# Designing a minibinder against a MarR family regulator

The target is a DNA-binding MarR family transcriptional regulator from Streptosporangiales.

Target sequence: MPSQPRDLAHDLSQILRDLVTLIRRSTDPGLLSAPQISILSSLEHGPRRITALAGEHGVRTPTMTTHITRLQAAGTVHRGTDAADGRAVVVELTDHGRRLLATARQARIDHLTARLRHLTDDERSAIAAALPHLAKLTAAPDPESLPPAARTPRRDQEDQEN

Starting binder, 72 residues: MSDKERKELLVRMLQDTYDEDDEAMFELQEANTEVAFSGSEAARRRAEILRAEIDRLDRRAARLQAQIDALR

Modelled complex:
Amino acid sequence: MPSQPRDLAHDLSQILRDLVTLIRRSTDPGLLSAPQISILSSLEHGPRRITALAGEHGVRTPTMTTHITRLQAAGTVHRGTDAADGRAVVVELTDHGRRLLATARQARIDHLTARLRHLTDDERSAIAAALPHLAKLTAAPDPESLPPAARTPRRDQEDQEN
Amino acid sequence: MSDKERKELLVRMLQDTYDEDDEAMFELQEANTEVAFSGSEAARRRAEILRAEIDRLDRRAARLQAQIDALR
Repeated sequence: MPSQPRDLAHDLSQILRDLVTLIRRSTDPGLLSAPQISILSSLEHGPRRITALAGEHGVRTPTMTTHITRLQAAGTVHRGTDAADGRAVVVELTDHGRRLLATARQARIDHLTARLRHLTDDERSAIAAALPHLAKLTAAPDPESLPPAARTPRRDQEDQEN
Repeated sequence: MSDKERKELLVRMLQDTYDEDDEAMFELQEANTEVAFSGSEAARRRAEILRAEIDRLDRRAARLQAQIDALR
């Protein structure tokens, strides 16, 4: 019998949390943290406004500003001006940031590769067969088609404290 | 304690604050993923708590940096 979607969602949620924890722990202490890698990844294909980065990462703009300031102090990003609007501030990777992101990504791949070696050939094949189906889950659904509980709630009040 | 020693202490405290912020940010991303995946009200509530904690850590980091800057 096919698995019920609710049962599968519970199992998948647990496994995803465990995998995210595993990946976080694969970060070398001399390298980028998982949130920093995620932010740099968002910049890989061009400059982004801090507000866009904040929305993408599910955090408030002051939080993203703090992380960008830290990344800038580390020489991995810099602030520039938006080509379409000379007053808008954007963030983009430096050459150093691109190299460090590539190194951190390779370290994660090496760590995952080492762990995959402990599986049998059949187990690795089963994982590989599942990957395209998992990729379908990452496709963004139309917000109009989501249940209201799955959307980020809007708040009518703004936080006045900064 | 000398200004150099005090600065070194403040820098260590600032680094500790950044480490806490990174952990809280990681947990917030996990909670946001759970909300997106399942609509969990518990995860939504945890995300709100984590955002408040991150705001507090950001303010603490700003205070520490200001103290460091004042010591030169």

The site on the target includes a helical stretch from Ser13 to Arg25, a patch from Ser33 to Gln36, and a region from His57 to Arg70 with a loop at Gly58 to Arg60. All mutations are in the binder, each mutant being built from and compared with the best design so far. Every structure and binding outcome here is computed, not measured.

## Mutant 1

What is the predicted verdict on Y18L, F26H and D58R?

Result: Detrimental. Beforehand, Tyr18 and Phe26 in the binder's first helix lie against the target, one on Arg70 and the other on Arg24 and Ala34, while Asp58 in its second helix meets target Thr66. The mutant cannot be placed reliably. Altering both aromatic contacts and adding positive charge near an arginine-rich surface could each contribute.

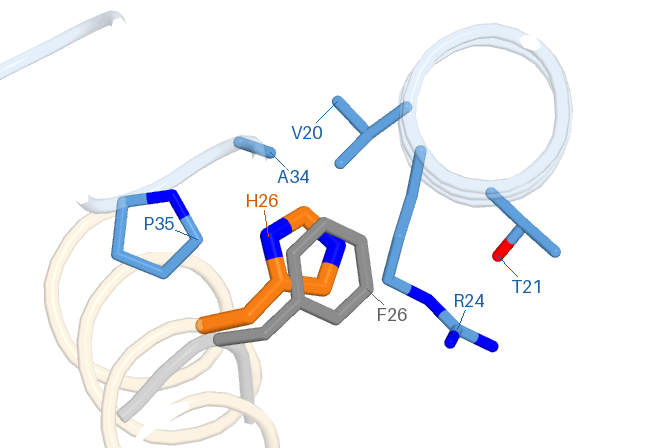
F26H overlaid on the earlier pose near target Arg24 and Ala34, with the old side chain gray, the new one orange and target residues blue. These views use one predicted model apiece and draw its polar contacts as dashes; the description keeps to bonds found in a majority of the models.

## Mutant 2

What do A36P and E48Y do to the modelled strength of the complex?

Result: They weaken it, leaving no dependable pose. Neither Ala36 in the first helix nor Glu48 in the second touches the target consistently, so contacts offer no explanation. Proline lacks a backbone amide hydrogen and may disrupt the first helix.

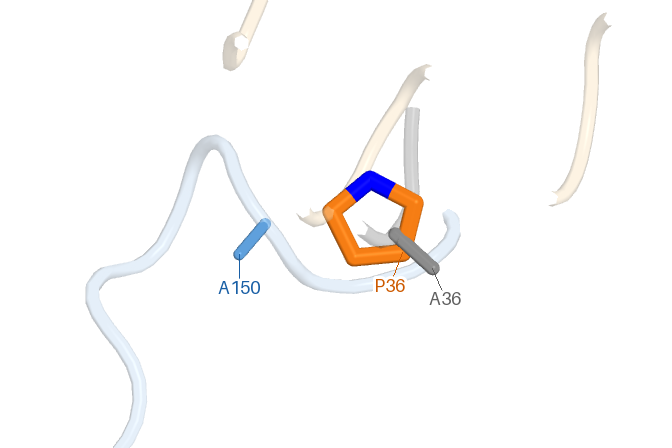
A36P overlaid on the earlier pose, with target Ala150.

## Mutant 3

Is predicted binding stronger or weaker with N32L, E34D and R51Q?

Result: Stronger, and all three are kept. Three glancing contacts become firmer. In the first helix, Leu32 rests on target Gly58 and the shorter Asp34 forms a salt bridge with target Arg17. In the second, Gln51 settles against target Arg60, plausibly because a neutral side chain avoids repulsion there.

Binder Asp22 and Gln29 also gain hydrogen bonds, to target Ser33 and the His57 backbone respectively. Binder Leu28 leaves target Val59, and Asp58 leaves target Thr66. No single mutation can take the credit.

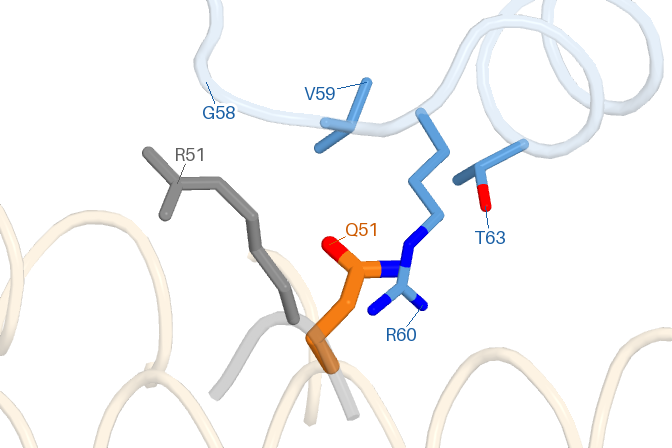
R51Q beside target Gly58, Val59, Arg60 and Thr63.

## Mutant 4

Are E30S, I54H and D55S expected to weaken or strengthen the binder's grip?

Result: They weaken it greatly, and its position becomes uncertain. Glu30 in the first helix and Asp55 in the second originally form salt bridges with target Arg25 and Arg60, which serine cannot supply. Histidine also replaces Ile54, a hydrophobic partner for target Thr63. Any of these changes could be responsible.

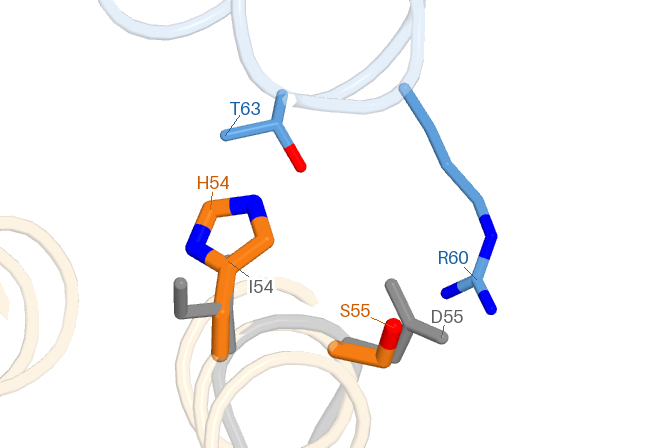
I54H and D55S overlaid on the earlier pose, with target Arg60 and Thr63.

## Mutant 5

What verdict does the prediction give on T33I, S38T and E53R?

Result: Beneficial, so these carry forward. In the first helix, Ile33 trades threonine's hydrogen bond to target Arg24 for light contact with Val20 and Arg24, and Thr38 now brushes target Arg17. Position 53 in the second helix has no lasting contact either way. These small differences do not clearly explain the gain.

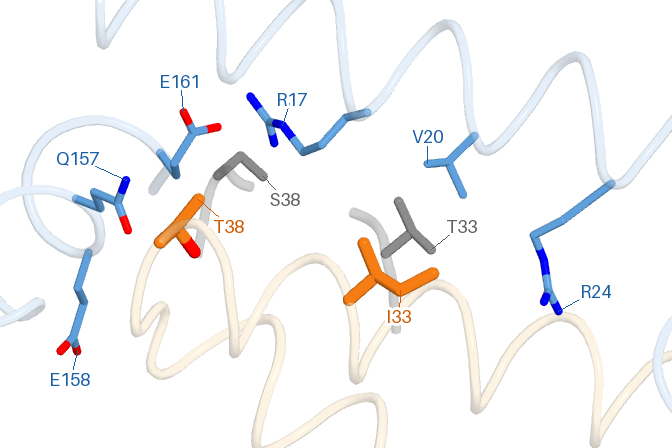
T33I and S38T with target residues including Arg17, Val20 and Arg24.

## Mutant 6

How do D19P, D34E and Q51R affect the computed strength of the complex?

Result: They weaken it greatly. Glu34 preserves the salt bridge to target Arg17, but Arg51 gives up glutamine's contact with target Arg60 and hydrogen-bonds to the Gly58 backbone. The binder shifts, bringing its Arg46 near the like-charged target Arg17. Position 19 makes no stable contact before or after, although proline there may distort the first helix.

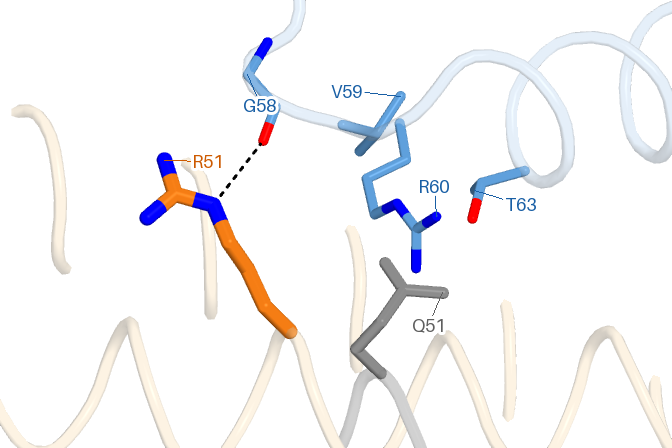
Q51R beside target Gly58, Val59, Arg60 and Thr63.

## Mutant 7

Which word fits predicted binding with D19R and D21E, stronger or weaker?

Result: Stronger, and both first-helix mutations are retained. Position 19 still has no regular partner. Asp21 has been hydrogen-bonding to target His67, whereas the longer Glu21 only grazes Thr63 and His67. Elsewhere, binder Ile33 now packs against target Arg24. That closer fit may help, but the contacts at the mutated positions do not account for the improvement.

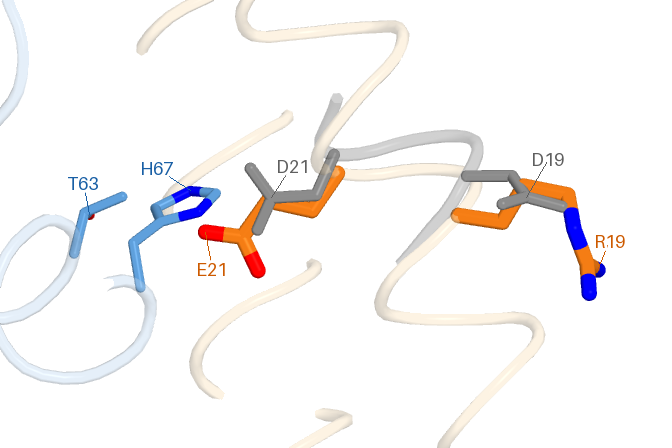
D21E and D19R, with target Thr63 and His67.

## Mutant 8

Do I49E, R59A and Q65K loosen or tighten the modelled grip?

Result: Neither; it is essentially unchanged, and they are not adopted. All three positions lie in the second helix without persistent target contacts, before or after. That probably explains why their changes in charge are tolerated.

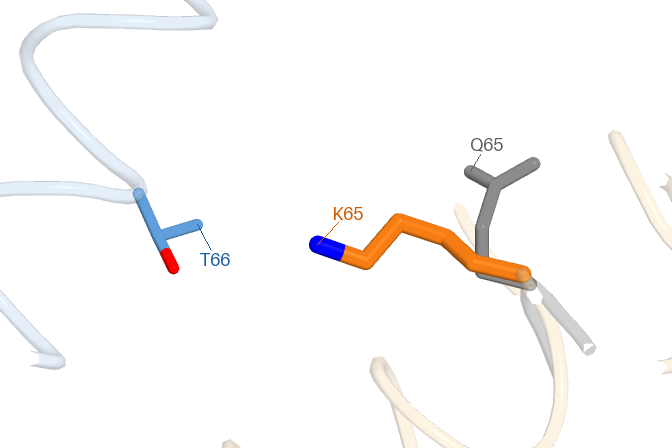
Q65K with target Thr66.

## Mutant 9

What is the computed verdict on E48A?

Result: Neutral, so Glu48 stays. Neither glutamate nor the small, helix-friendly alanine engages the target from this second-helix position. The acid appears dispensable, which hints that its loss is not the problem in mutant 2.

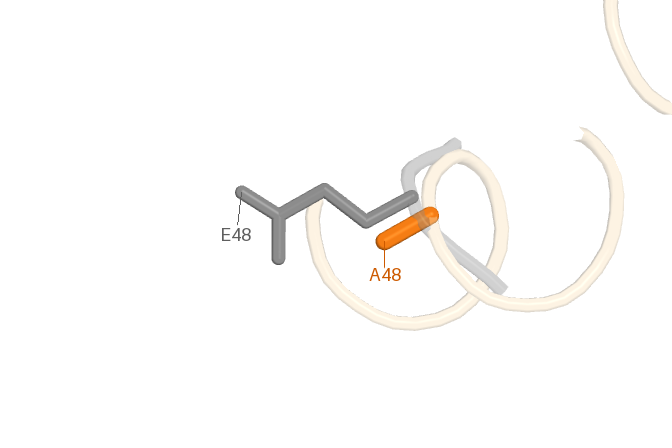
E48A, with no target residue near enough to be drawn.

## Mutant 10

What are L32V and D55E predicted to do to the strength of the complex?

Result: Weaken it substantially. Leu32 by now only skims target Gly58, and valine loses even that. Glu55 keeps the salt bridge to target Arg60 and adds packing against it. However, binder Met25 and Gln29 lose their contacts with target His57, and Ile33 its packing on target Arg24. Even conservative changes in side-chain length may unsettle the wider fit.

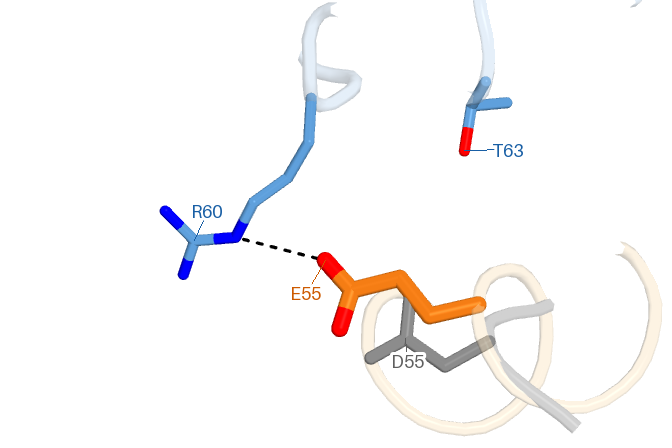
D55E with target Arg60 and Thr63.

## Mutant 11

Is the Y18E mutant expected to bind more strongly or more weakly?

Result: Much more weakly, with no trustworthy pose. Tyr18 packs on target Arg70, and an acid might seem a natural substitute. This single mutation suggests that the broad aromatic ring, a good surface for arginine to lie against, offers something that opposite charge cannot replace.

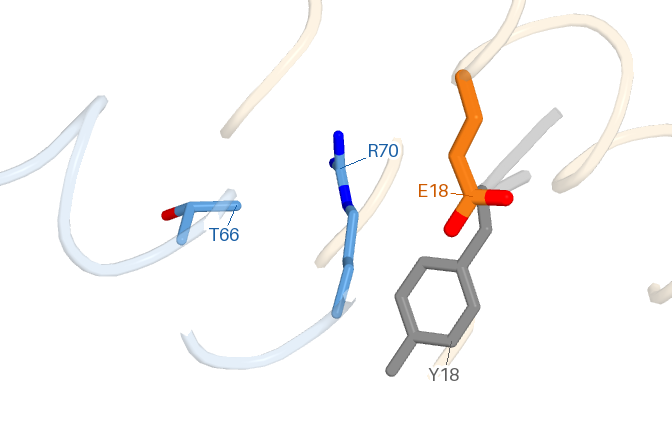
Y18E with target Thr66 and Arg70.

## Mutant 12

Does A61I weaken or strengthen the predicted hold on the target?

Result: It strengthens it and is kept. Ala61 in the second helix makes no consistent contact, while isoleucine reaches target Thr66. As this is the only mutation, the gain probably comes from the larger hydrophobic side chain covering the threonine's nonpolar surface.

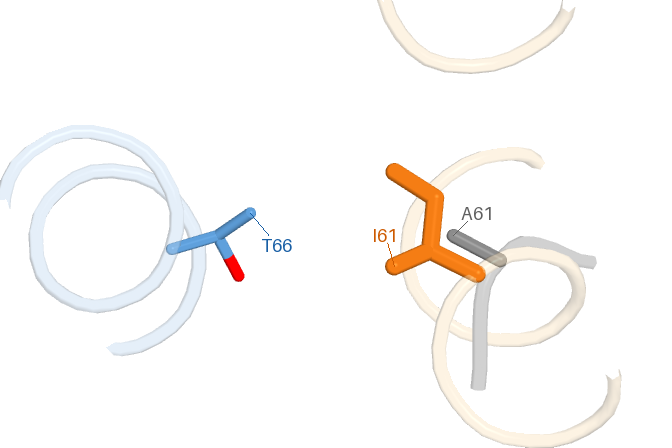
A61I beside target Thr66.

## Mutant 13

What is the modelled verdict on Y18E, E21Q and I54H?

Result: Strongly detrimental. Glu18 rests on target Arg70 as tyrosine does, and Gln21 turns a slight contact with target His67 into packing. His54 retains isoleucine's contact with target Thr63 and adds a hydrogen bond to His67. Yet binder Asp22 loses its hold on target Ser33, and Gln29 its bond to the target's His57 backbone. Y18E is damaging alone, so the other two cannot be judged here.

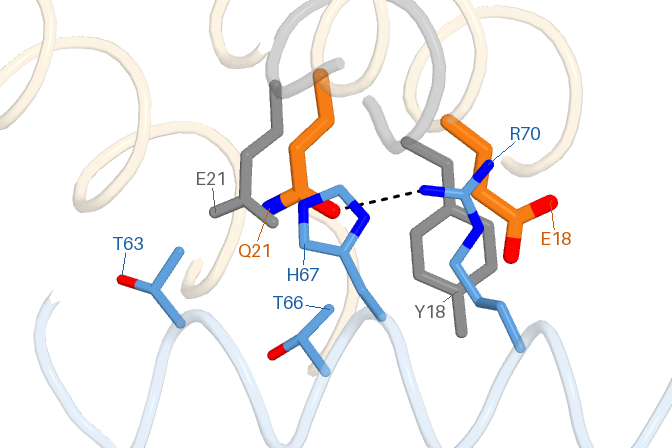
E21Q and Y18E with target Thr63, Thr66, His67 and Arg70.

## Mutant 14

What happens to the predicted strength of the complex with I33V, D55E and D58H?

Result: It falls sharply, and no convincing pose emerges. Beforehand, Ile33 packs on target Arg24, Asp55 pairs with target Arg60, and Asp58 rests against target Thr63 and hydrogen-bonds to it. Valine shortens the first side chain, glutamate lengthens the second, and histidine replaces the third's acid with a ring. D55E also appears in mutant 10, making it a suspect, though it is never tested alone.

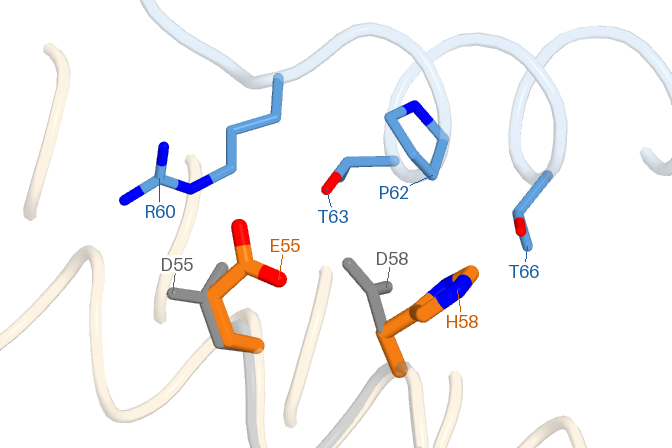
D58H and D55E overlaid on the earlier pose, with target Arg60, Pro62, Thr63 and Thr66.

## Mutant 15

Is computed binding stronger or weaker with E21L, D22I and D58F?

Result: Far weaker, with the binder's placement unresolved. Glu21 contacts the target only lightly, but Asp22 links target Ser33 and Arg70 through a hydrogen bond and a salt bridge, and Asp58 bonds to target Thr63. Hydrophobic side chains cannot make these polar interactions, a likely reason for the loss.

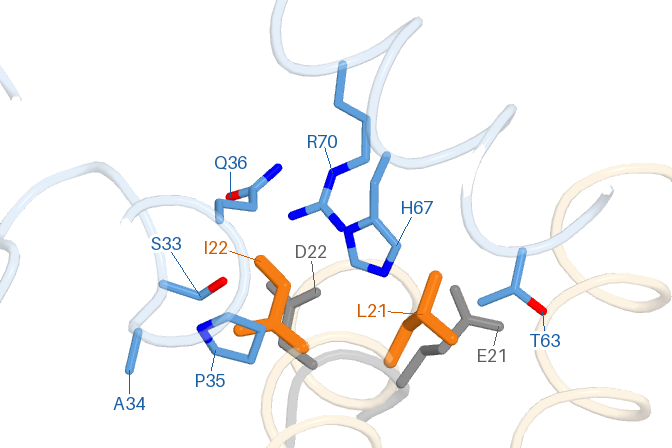
D22I and E21L overlaid on the earlier pose, with target residues including Ser33, His67 and Arg70.

## Mutant 16

Should Q51K weaken or strengthen the grip, according to the prediction?

Result: It weakens it. Gln51 lies against target Arg60, whereas lysine only brushes target Gly58. Arginine at this position also fails to pack on Arg60, suggesting that positive charge is unwelcome beside it.

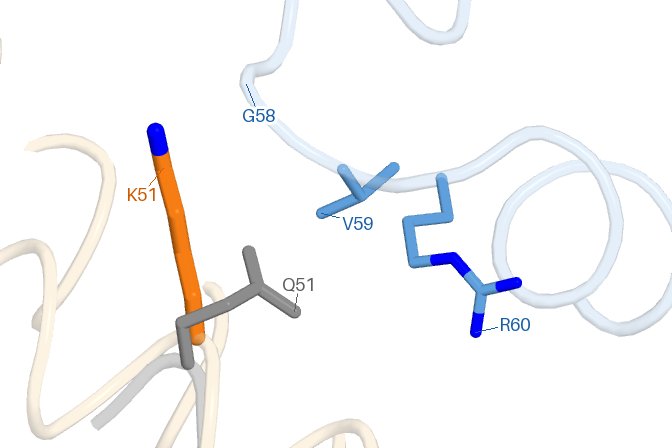
Q51K with target Gly58, Val59 and Arg60.

## The best design

Mutant 12 is the best overall, with a confidently modelled interface and much stronger predicted binding than the start. It carries D19R, D21E, N32L, T33I, E34D, S38T, R51Q, E53R and A61I.

Final sequence: MSDKERKELLVRMLQDTYREEDEAMFELQEALIDVAFTGSEAARRRAEILQARIDRLDRRIARLQAQIDALR

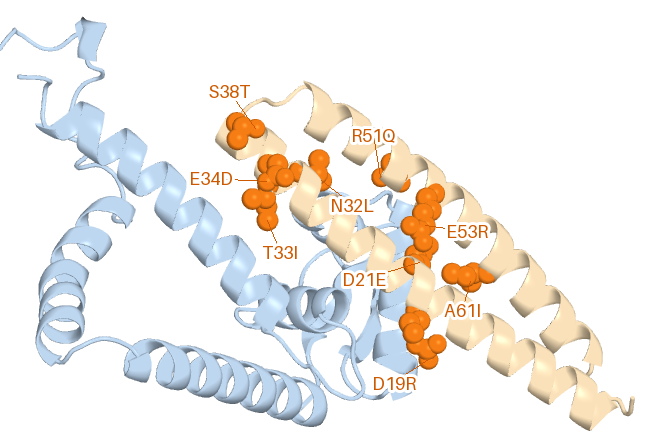
The whole final complex, with the target pale blue, the binder pale orange and side chains that differ from the start as orange spheres.

## What this target wants

The predictions favor a binder that meets the target's arginines with well-placed acids. Binder Asp22 pairs with Arg70, Glu30 with Arg25, Asp34 with Arg17 and Asp55 with Arg60. Hydrogen bonds complete this network, from binder Asp22 to target Ser33, Gln29 to target Arg24 and the His57 backbone, and Asp58 to target Thr63.

They also favor aromatic and hydrophobic packing. Binder Tyr18 on target Arg70 and Ile61 on target Thr66 are supported by single mutations, as is neutral Gln51 beside target Arg60. Less directly supported are binder Met25 against target Pro35, His57, Val59 and His67, Phe26 and Ile33 against target Arg24, Phe37 against target Ser13, Leu16 and Arg17, and Ile54 against target Thr63.

The clearest things to avoid are glutamate at binder position 18 and positive charge at 51. Helix prolines, removal of the interface acids and lengthening of Asp55 also look unfavorable, though only in combination with other mutations. Binder positions 48, 49, 59 and 65 appear to leave room for variation.